A nanobody against a Bacteroidota periplasmic alpha-amylase

The starting design was a 122-residue nanobody (VHH) set against a largely helical face of a periplasmic alpha-amylase from Bacteroidota, possibly one domain of that protein. Structures and outcomes alike were computed, with binding judged from how the modelled interfaces scored.

Target: MARPLVIENTVGDATLRSFMNWNDYENNTETQSILKHWQKLGRFRANHPAIGAGVHNMILETPYLFTRSFEKGDFKDVVMVGLNYPEGEKTIDVSGVFSNGAKIRDAYSGVLSEVINDEISIKSSDSVLLLEQI

Starting design: QVQLVESGGGLVQAGGSLRLSCAASGRSSIIDLIGWFRQAPGKERDIVAAIIFFRNKTYYADSVKGRFTISRDNAKNTVYLQMNSLKPEDTAVYYCNAVSFDLDSDVILQSWGQGTQVTVSS

Here is the predicted structure of the unmutated complex.
Amino acid sequence: MARPLVIENTVGDATLRSFMNWNDYENNTETQSILKHWQKLGRFRANHPAIGAGVHNMILETPYLFTRSFEKGDFKDVVMVGLNYPEGEKTIDVSGVFSNGAKIRDAYSGVLSEVINDEISIKSSDSVLLLEQI
Amino acid sequence: QVQLVESGGGLVQAGGSLRLSCAASGRSSIIDLIGWFRQAPGKERDIVAAIIFFRNKTYYADSVKGRFTISRDNAKNTVYLQMNSLKPEDTAVYYCNAVSFDLDSDVILQSWGQGTQVTVSS
Repeated sequence: MARPLVIENTVGDATLRSFMNWNDYENNTETQSILKHWQKLGRFRANHPAIGAGVHNMILETPYLFTRSFEKGDFKDVVMVGLNYPEGEKTIDVSGVFSNGAKIRDAYSGVLSEVINDEISIKSSDSVLLLEQI
Repeated sequence: QVQLVESGGGLVQAGGSLRLSCAASGRSSIIDLIGWFRQAPGKERDIVAAIIFFRNKTYYADSVKGRFTISRDNAKNTVYLQMNSLKPEDTAVYYCNAVSFDLDSDVILQSWGQGTQVTVSS
């Protein structure tokens, strides 16, 4: 279900509201796409303490790829986030983060992959990667 | 927080061109979209063009379609506004705006640049 993002508190500016409704009433596709985008980000954060409370480690600057890792007692959570990736086949080096044979899901696109030779491959039209082990 | 650095404004004759740049930076933020807005004296700030980062989609106000082009450097959070066939009515302060998702706080944030003056003489 949709997260109670504080959209109303942060998007109360009339100019920003125009930005969110920038298509005419018959063509509201862009607004729906950004809401779905925020829902994916919010769900991933809610499912992964590594995002909100974890240690940040940059892997690549361009495209931007980083890990977030969280440990407390016996609980461990590690994720990888990729931004500004070109659409199509994405090959990601996951050495030191996910073990060979691990099953990985991109929570953004829903695409599944397996770690082979320290790499995964995700084919999607998206520029965002939200990588989690399942 | 996202910081925005604008450049490229100036004085140009009608029919001329200018290119505005907006460089966005922020470590814990996902930039969702960047837009250009403009405000002429005595008027409200209006959207000019925008680009949605996660889908690479663009929007243009009707008054600038065919004359202005918004684009981004795919490897960076830098956005450009190419303004061609400029008219006196394009005279305004142009502002860059970014909407971002902050991973640390789970909040959607809006950030504005300082504005850059564009003046189109007849």

Numbering runs sequentially along each chain, without an antibody scheme. Residues belong to the binder unless marked as the target's.

In CDR1, I30 lay on target L41 and L83, and D32 hydrogen-bonded to target H37 and W38. L33, F37, I47 and A50 gathered around target F19, while F54 in CDR2 covered target S33, I34 and H37. CDR3 placed V99, F101 and I108 against target W38, and D104 formed a salt bridge with target R68. Each variant was built on and compared with the best design so far, called the template.

Variant 1. F53W, F54I and R55W in CDR2, with L103M in CDR3, were predicted to bind far worse. No reliable pose emerged, so the fate of the old contacts, including F54's on the target helix and L103's on target I51 and F66, could not be read.

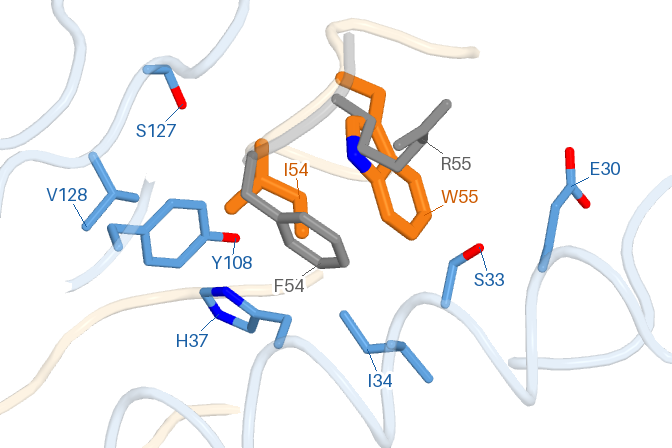
F54I and R55W near target E30, S33, I34 and H37, with old side chains gray, new ones orange and target residues blue. The close-ups each come from a single predicted structure, whose polar contacts are dashed; the text goes by what most predictions agree on, which may be fewer bonds.

Variant 2. The CDR1 swaps L33Y and I34V gave a poorer predicted binder. Tyrosine kept target F19 and added target L16 and I34, while position 34 stayed off the interface. F37 lost target F19 and R72 lost its hydrogen bond to target N84, so the larger ring may have unsettled the fit.

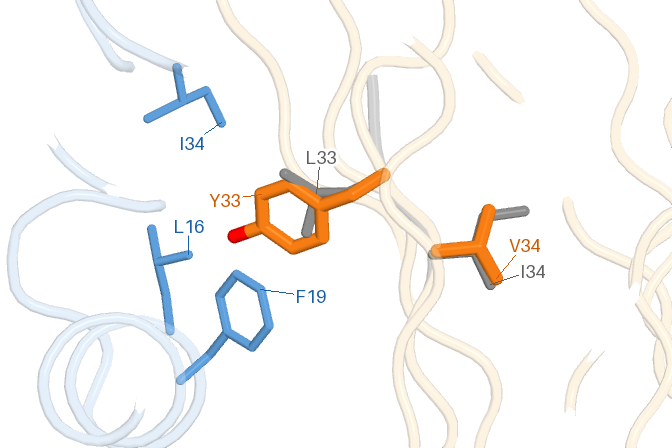
L33Y and I34V with target L16, F19 and I34.

Variant 3. D32S in CDR1 and Q110E in CDR3 were predicted to bind better, and this became the template. The smaller, neutral serine kept both hydrogen bonds to target H37 and W38. Position 110 left target L16 for target L5 and R3, forming a salt bridge and a backbone hydrogen bond with the arginine. R27 also settled on target H56. The new charge pair plausibly helped, though neither swap was tested alone.

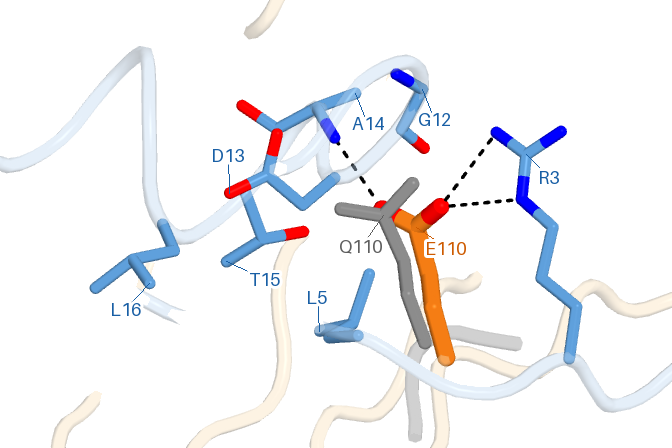
Q110E with target R3, L5 and L16.

Variant 4. S32E with E110L was far less likely to bind, by the model. The longer glutamate kept the hydrogen bond to target H37 but lost the one to target W38. Leucine moved onto target T15 and L16, giving up both links to target R3, which paired with D106 instead. Y59 also lost its hydrogen bond to target E30.

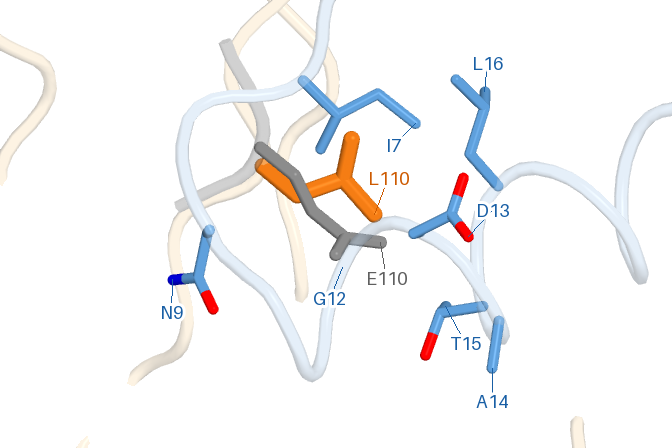
E110L with target G12, T15 and L16.

Variant 5. F54I, F101R, L103W and E110V were computed to be strongly unfavorable. I54 kept the same partners and W103 reached more hydrophobic residues, including target F44, V81 and L130. However, R101 traded most of the ring's packing for a hydrogen bond to the backbone of target W38, and V110 lost target R3. A positive charge so near target R45 may have been costly.

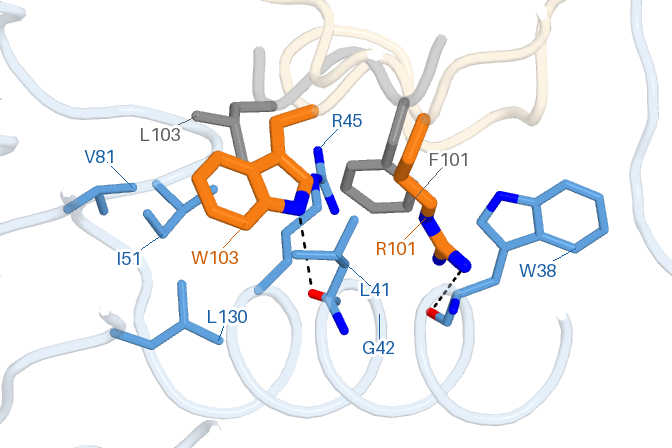
L103W and F101R among target W38, L41, R45, I51 and V81.

Variant 6. S32G, G35A, D104Q and S111D were far inferior by the score. Glycine lost serine's hydrogen bonds to target H37 and W38, and neutral Q104 lost the salt bridge to target R68. D111 left target A2, while position 35 remained out of contact. The missing polar anchors were a likely cause.

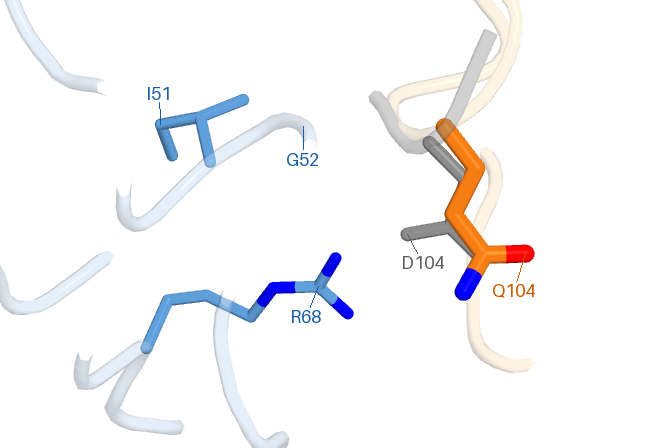
D104Q with target I51, G52 and R68.

Variant 7. R27D, F54V, Y59R and E110M were predicted to bind worse. The short aspartate only grazed target H56 and Y64, where R27 had made hydrogen bonds. V54 retained only target H37, R59 kept target W22 but lost target E30, and M110 exchanged its salt bridge for packing on target D13 and L16.

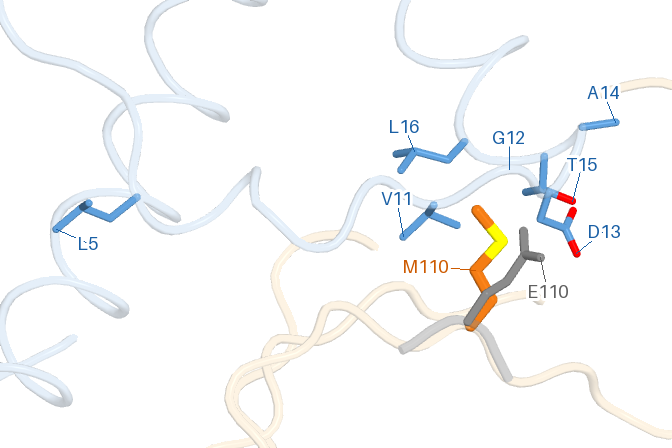
E110M with target L5, D13 and L16.

Variant 8. The CDR3 pair I108F and L109D made a much poorer predicted binder. F108 still lay on target L5 and W38 but lost the backbone hydrogen bond to the former. D109 abandoned leucine's contact with target P4, and F101 came off target W38. Bulk beside a new charge may have loosened the loop from the target's N-terminal stretch.

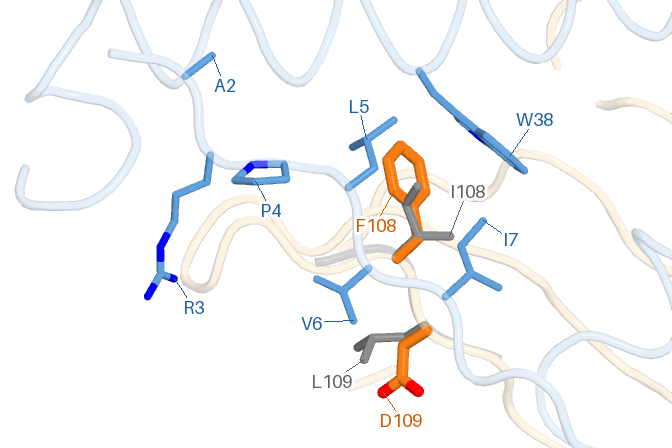
I108F and L109D with target P4, L5 and W38.

Variant 9. By the model, I52V, F53Y, S105Y and S111G were far less likely to bind. The two CDR2 swaps changed little locally. Y105 gained target R3, P4 and L5, and G111 lost target A2. The pose shifted, taking R27 off target H56 and Y64 and R72 off target N84, which perhaps outweighed the new packing.

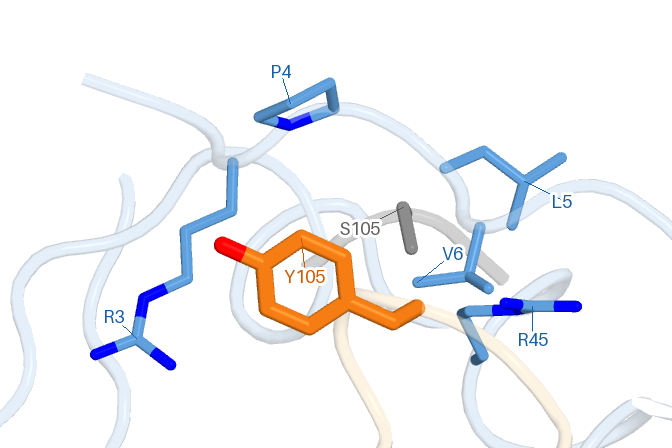
S105Y with target R3, P4, L5 and R45.

Variant 10. G35T, F54Q, D104E and L109W were predicted to bind much worse. Q54 gained a hydrogen bond to target S33 but lost the ring's hydrophobic contact with target I34. E104 preserved the salt bridge, W109 left target P4, and T35 made no steady contact. A50 also came off target F19, so lost packing was a possible explanation.

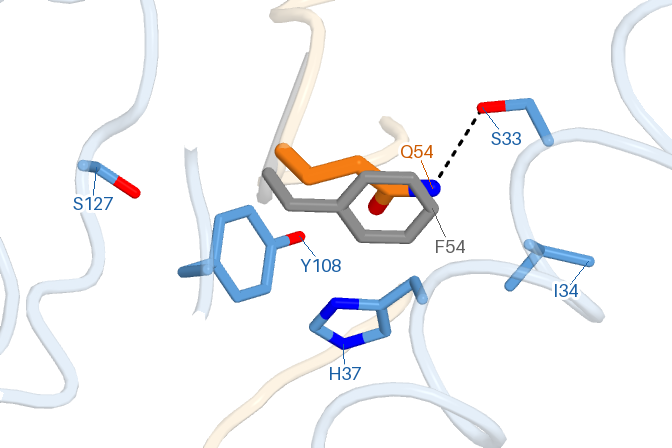
F54Q with target S33, I34 and H37.

Variant 11. I30W, F101I, I108N and S111G scored as far inferior. The model found no dependable pose. Three swaps changed the size or polarity of residues that had packed around target W38 and L41, but their separate effects could not be judged.

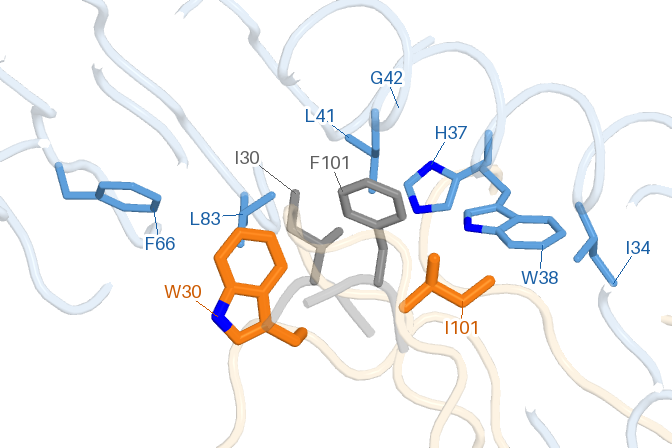
F101I and I30W near target W38, L41, G42 and L83.

Variant 12. I30L with L103F was computed to be strongly unfavorable. L30 kept target L83 but lost target L41, which F103 picked up along with target V81. R27 lost its backbone hydrogen bond to target Y64. These modest changes did not explain so large a drop, though the patch may be sensitive to side-chain shape.

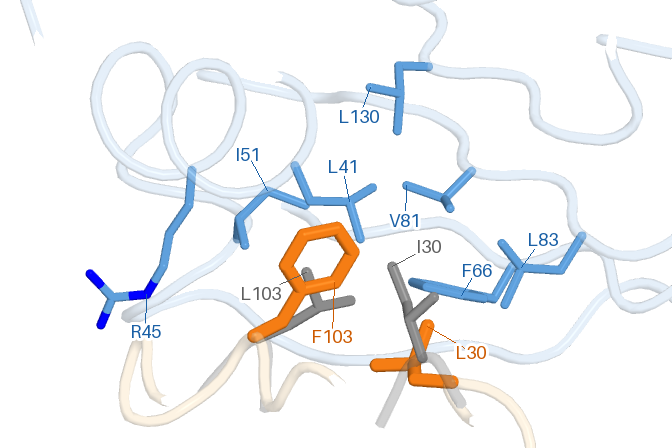
L103F and I30L with target L41, I51, F66, V81 and L83.

Variant 13. S29F in CDR1 with D106G, V107L and L109V in CDR3 gave a better predicted binder, which became the template. All four new residues only brushed the target. G106 gave up a salt bridge with target R45, V109 left target P4, and F101 lost target W38, while S28 gained a hydrogen bond to target R68. E110 now lay on target I7 and T15, without its salt bridge. The contacts did not clearly explain the gain; glycine may have let CDR3 settle more easily.

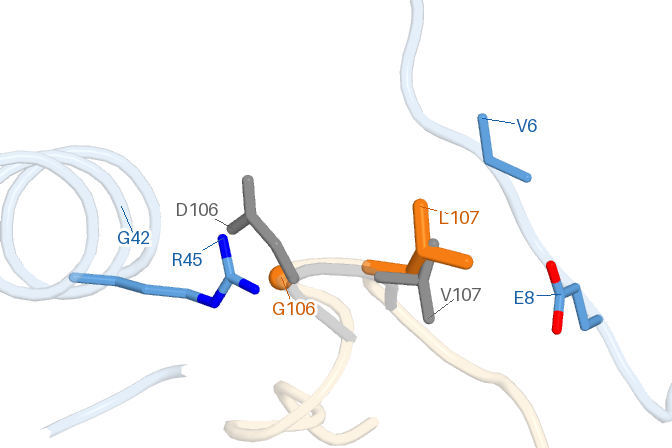
D106G and V107L with target V6, E8 and R45.

Variant 14. The CDR3 swaps S105Y and V109L were predicted to bind worse. Tyrosine, like serine, only skimmed target R45, and L109 lost valine's faint contact with target V6. L33 came off target I34. The added bulk bought no contact, but the cause of the decline was unclear.

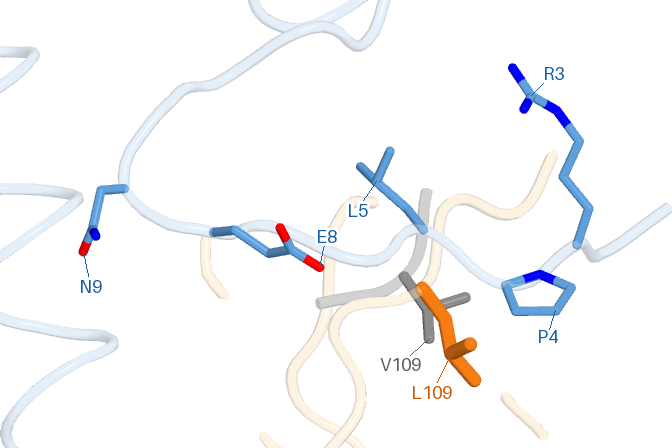
V109L with target R3, P4, L5 and N9.

Variant 15. L33M, G106D, V109L and E110Q were inferior by the score. M33 added target W38, D106 rested on target R45 without a salt bridge, L109 grazed target V11, and Q110 hydrogen-bonded to the backbone of target G12. I52 lost target F19 and E30, suggesting that the local gains came at CDR2's expense.

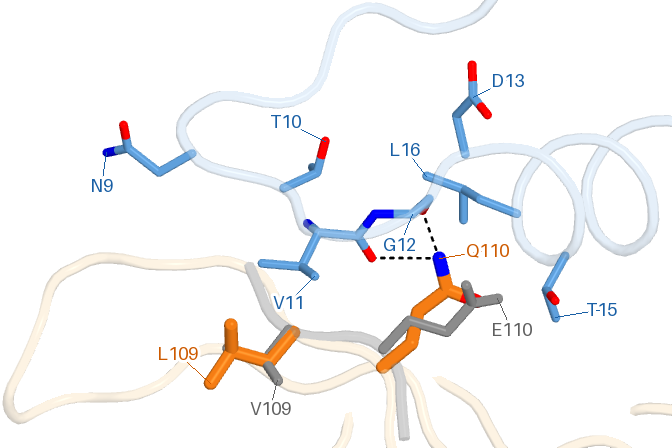
E110Q and V109L with target V11, G12 and T15.

Variant 16. R27N, I30Y, Y59F and D104E made a far poorer predicted binder. No pose could be trusted. Phenylalanine lacks the hydroxyl suited to Y59's hydrogen bond with target E30, and tyrosine is much bulkier than I30, but no single swap could be blamed.

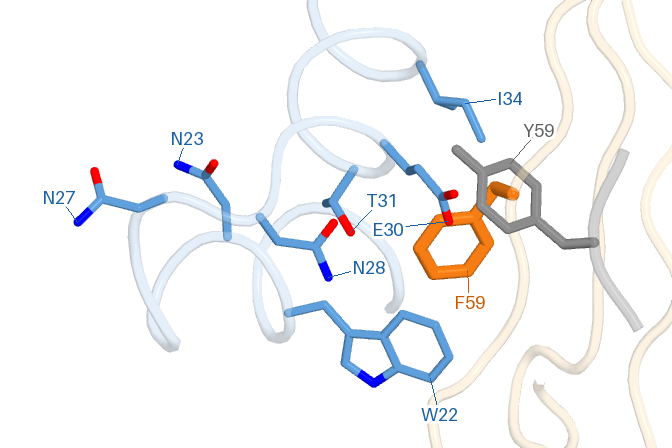
Y59F near target W22, E30 and I34.

Variant 17. R27Y, F54M, D104Q and E110D were much less likely to bind, by the model. Y27 scarcely reached target H56 and Y64, M54 kept only target H37, and Q104 lost the salt bridge to target R68. The shorter D110 traded its packing for a hydrogen bond to the backbone of target G12, apparently too little compensation.

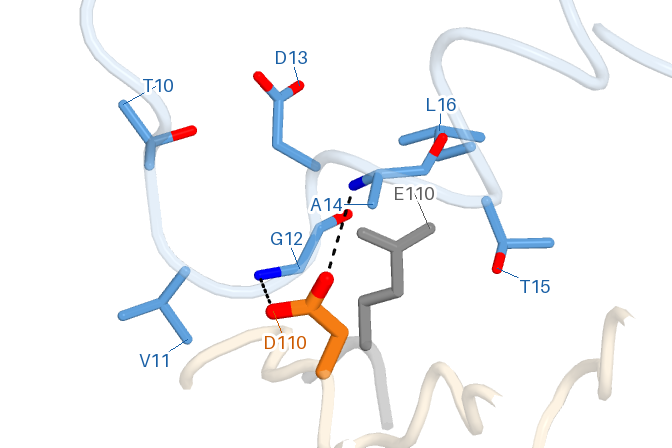
E110D with target G12, D13 and T15.

Variant 18. Y59V, N97Y, L103I and D104I were computed to be unfavorable. V59 lost target E30, Y97 left target T15, I103 lost target F66, and I104 could pack on target R68 but not pair with its charge. The pose shifted, and R27 and S28 lost their hydrogen bonds.

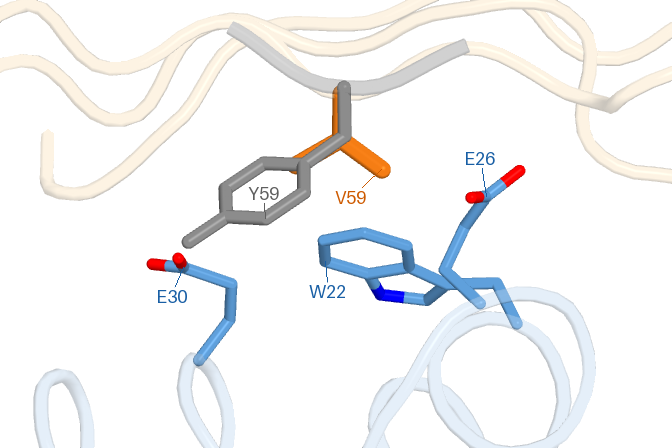
Y59V with target W22, E26 and E30, the old binder overlaid on the new pose.

The best design was variant 13, carrying S29F, D32S, D106G, V107L, L109V and Q110E. It was predicted to bind better than the start, with a confidently modelled interface.

Final design: QVQLVESGGGLVQAGGSLRLSCAASGRSFIISLIGWFRQAPGKERDIVAAIIFFRNKTYYADSVKGRFTISRDNAKNTVYLQMNSLKPEDTAVYYCNAVSFDLDSGLIVESWGQGTQVTVSS

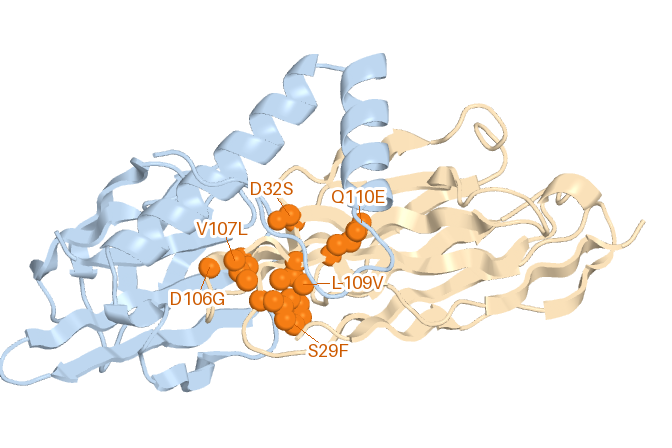
The whole final complex, target pale blue and binder pale orange, with side chains that differ from the start as orange spheres.

Every variant combined swaps, so the preferences at single positions remain inferences. The predictions favor a hydrophobic core of the original shapes: I30 and F101 on target L41, L103 on target I51 and F66, V99 and I108 on target W38, L33 and I52 on target F19, and the F54 ring across target S33, I34 and H37. Around it they favor a small hydrogen-bonding serine at 32 for target H37 and W38, an acidic D104 for target R68, a long R27 for target H56 and Y64, and Y59 for target W22 and E30. Both improved designs had glutamate at 110, though its partners varied, and the best had glycine at 106 and valine at 109. The predictions argue against larger aromatics at 30, 103 or 108, replacing the ring at 54, removing the charge at 104, and adding local contacts at the cost of those already made by the other loops.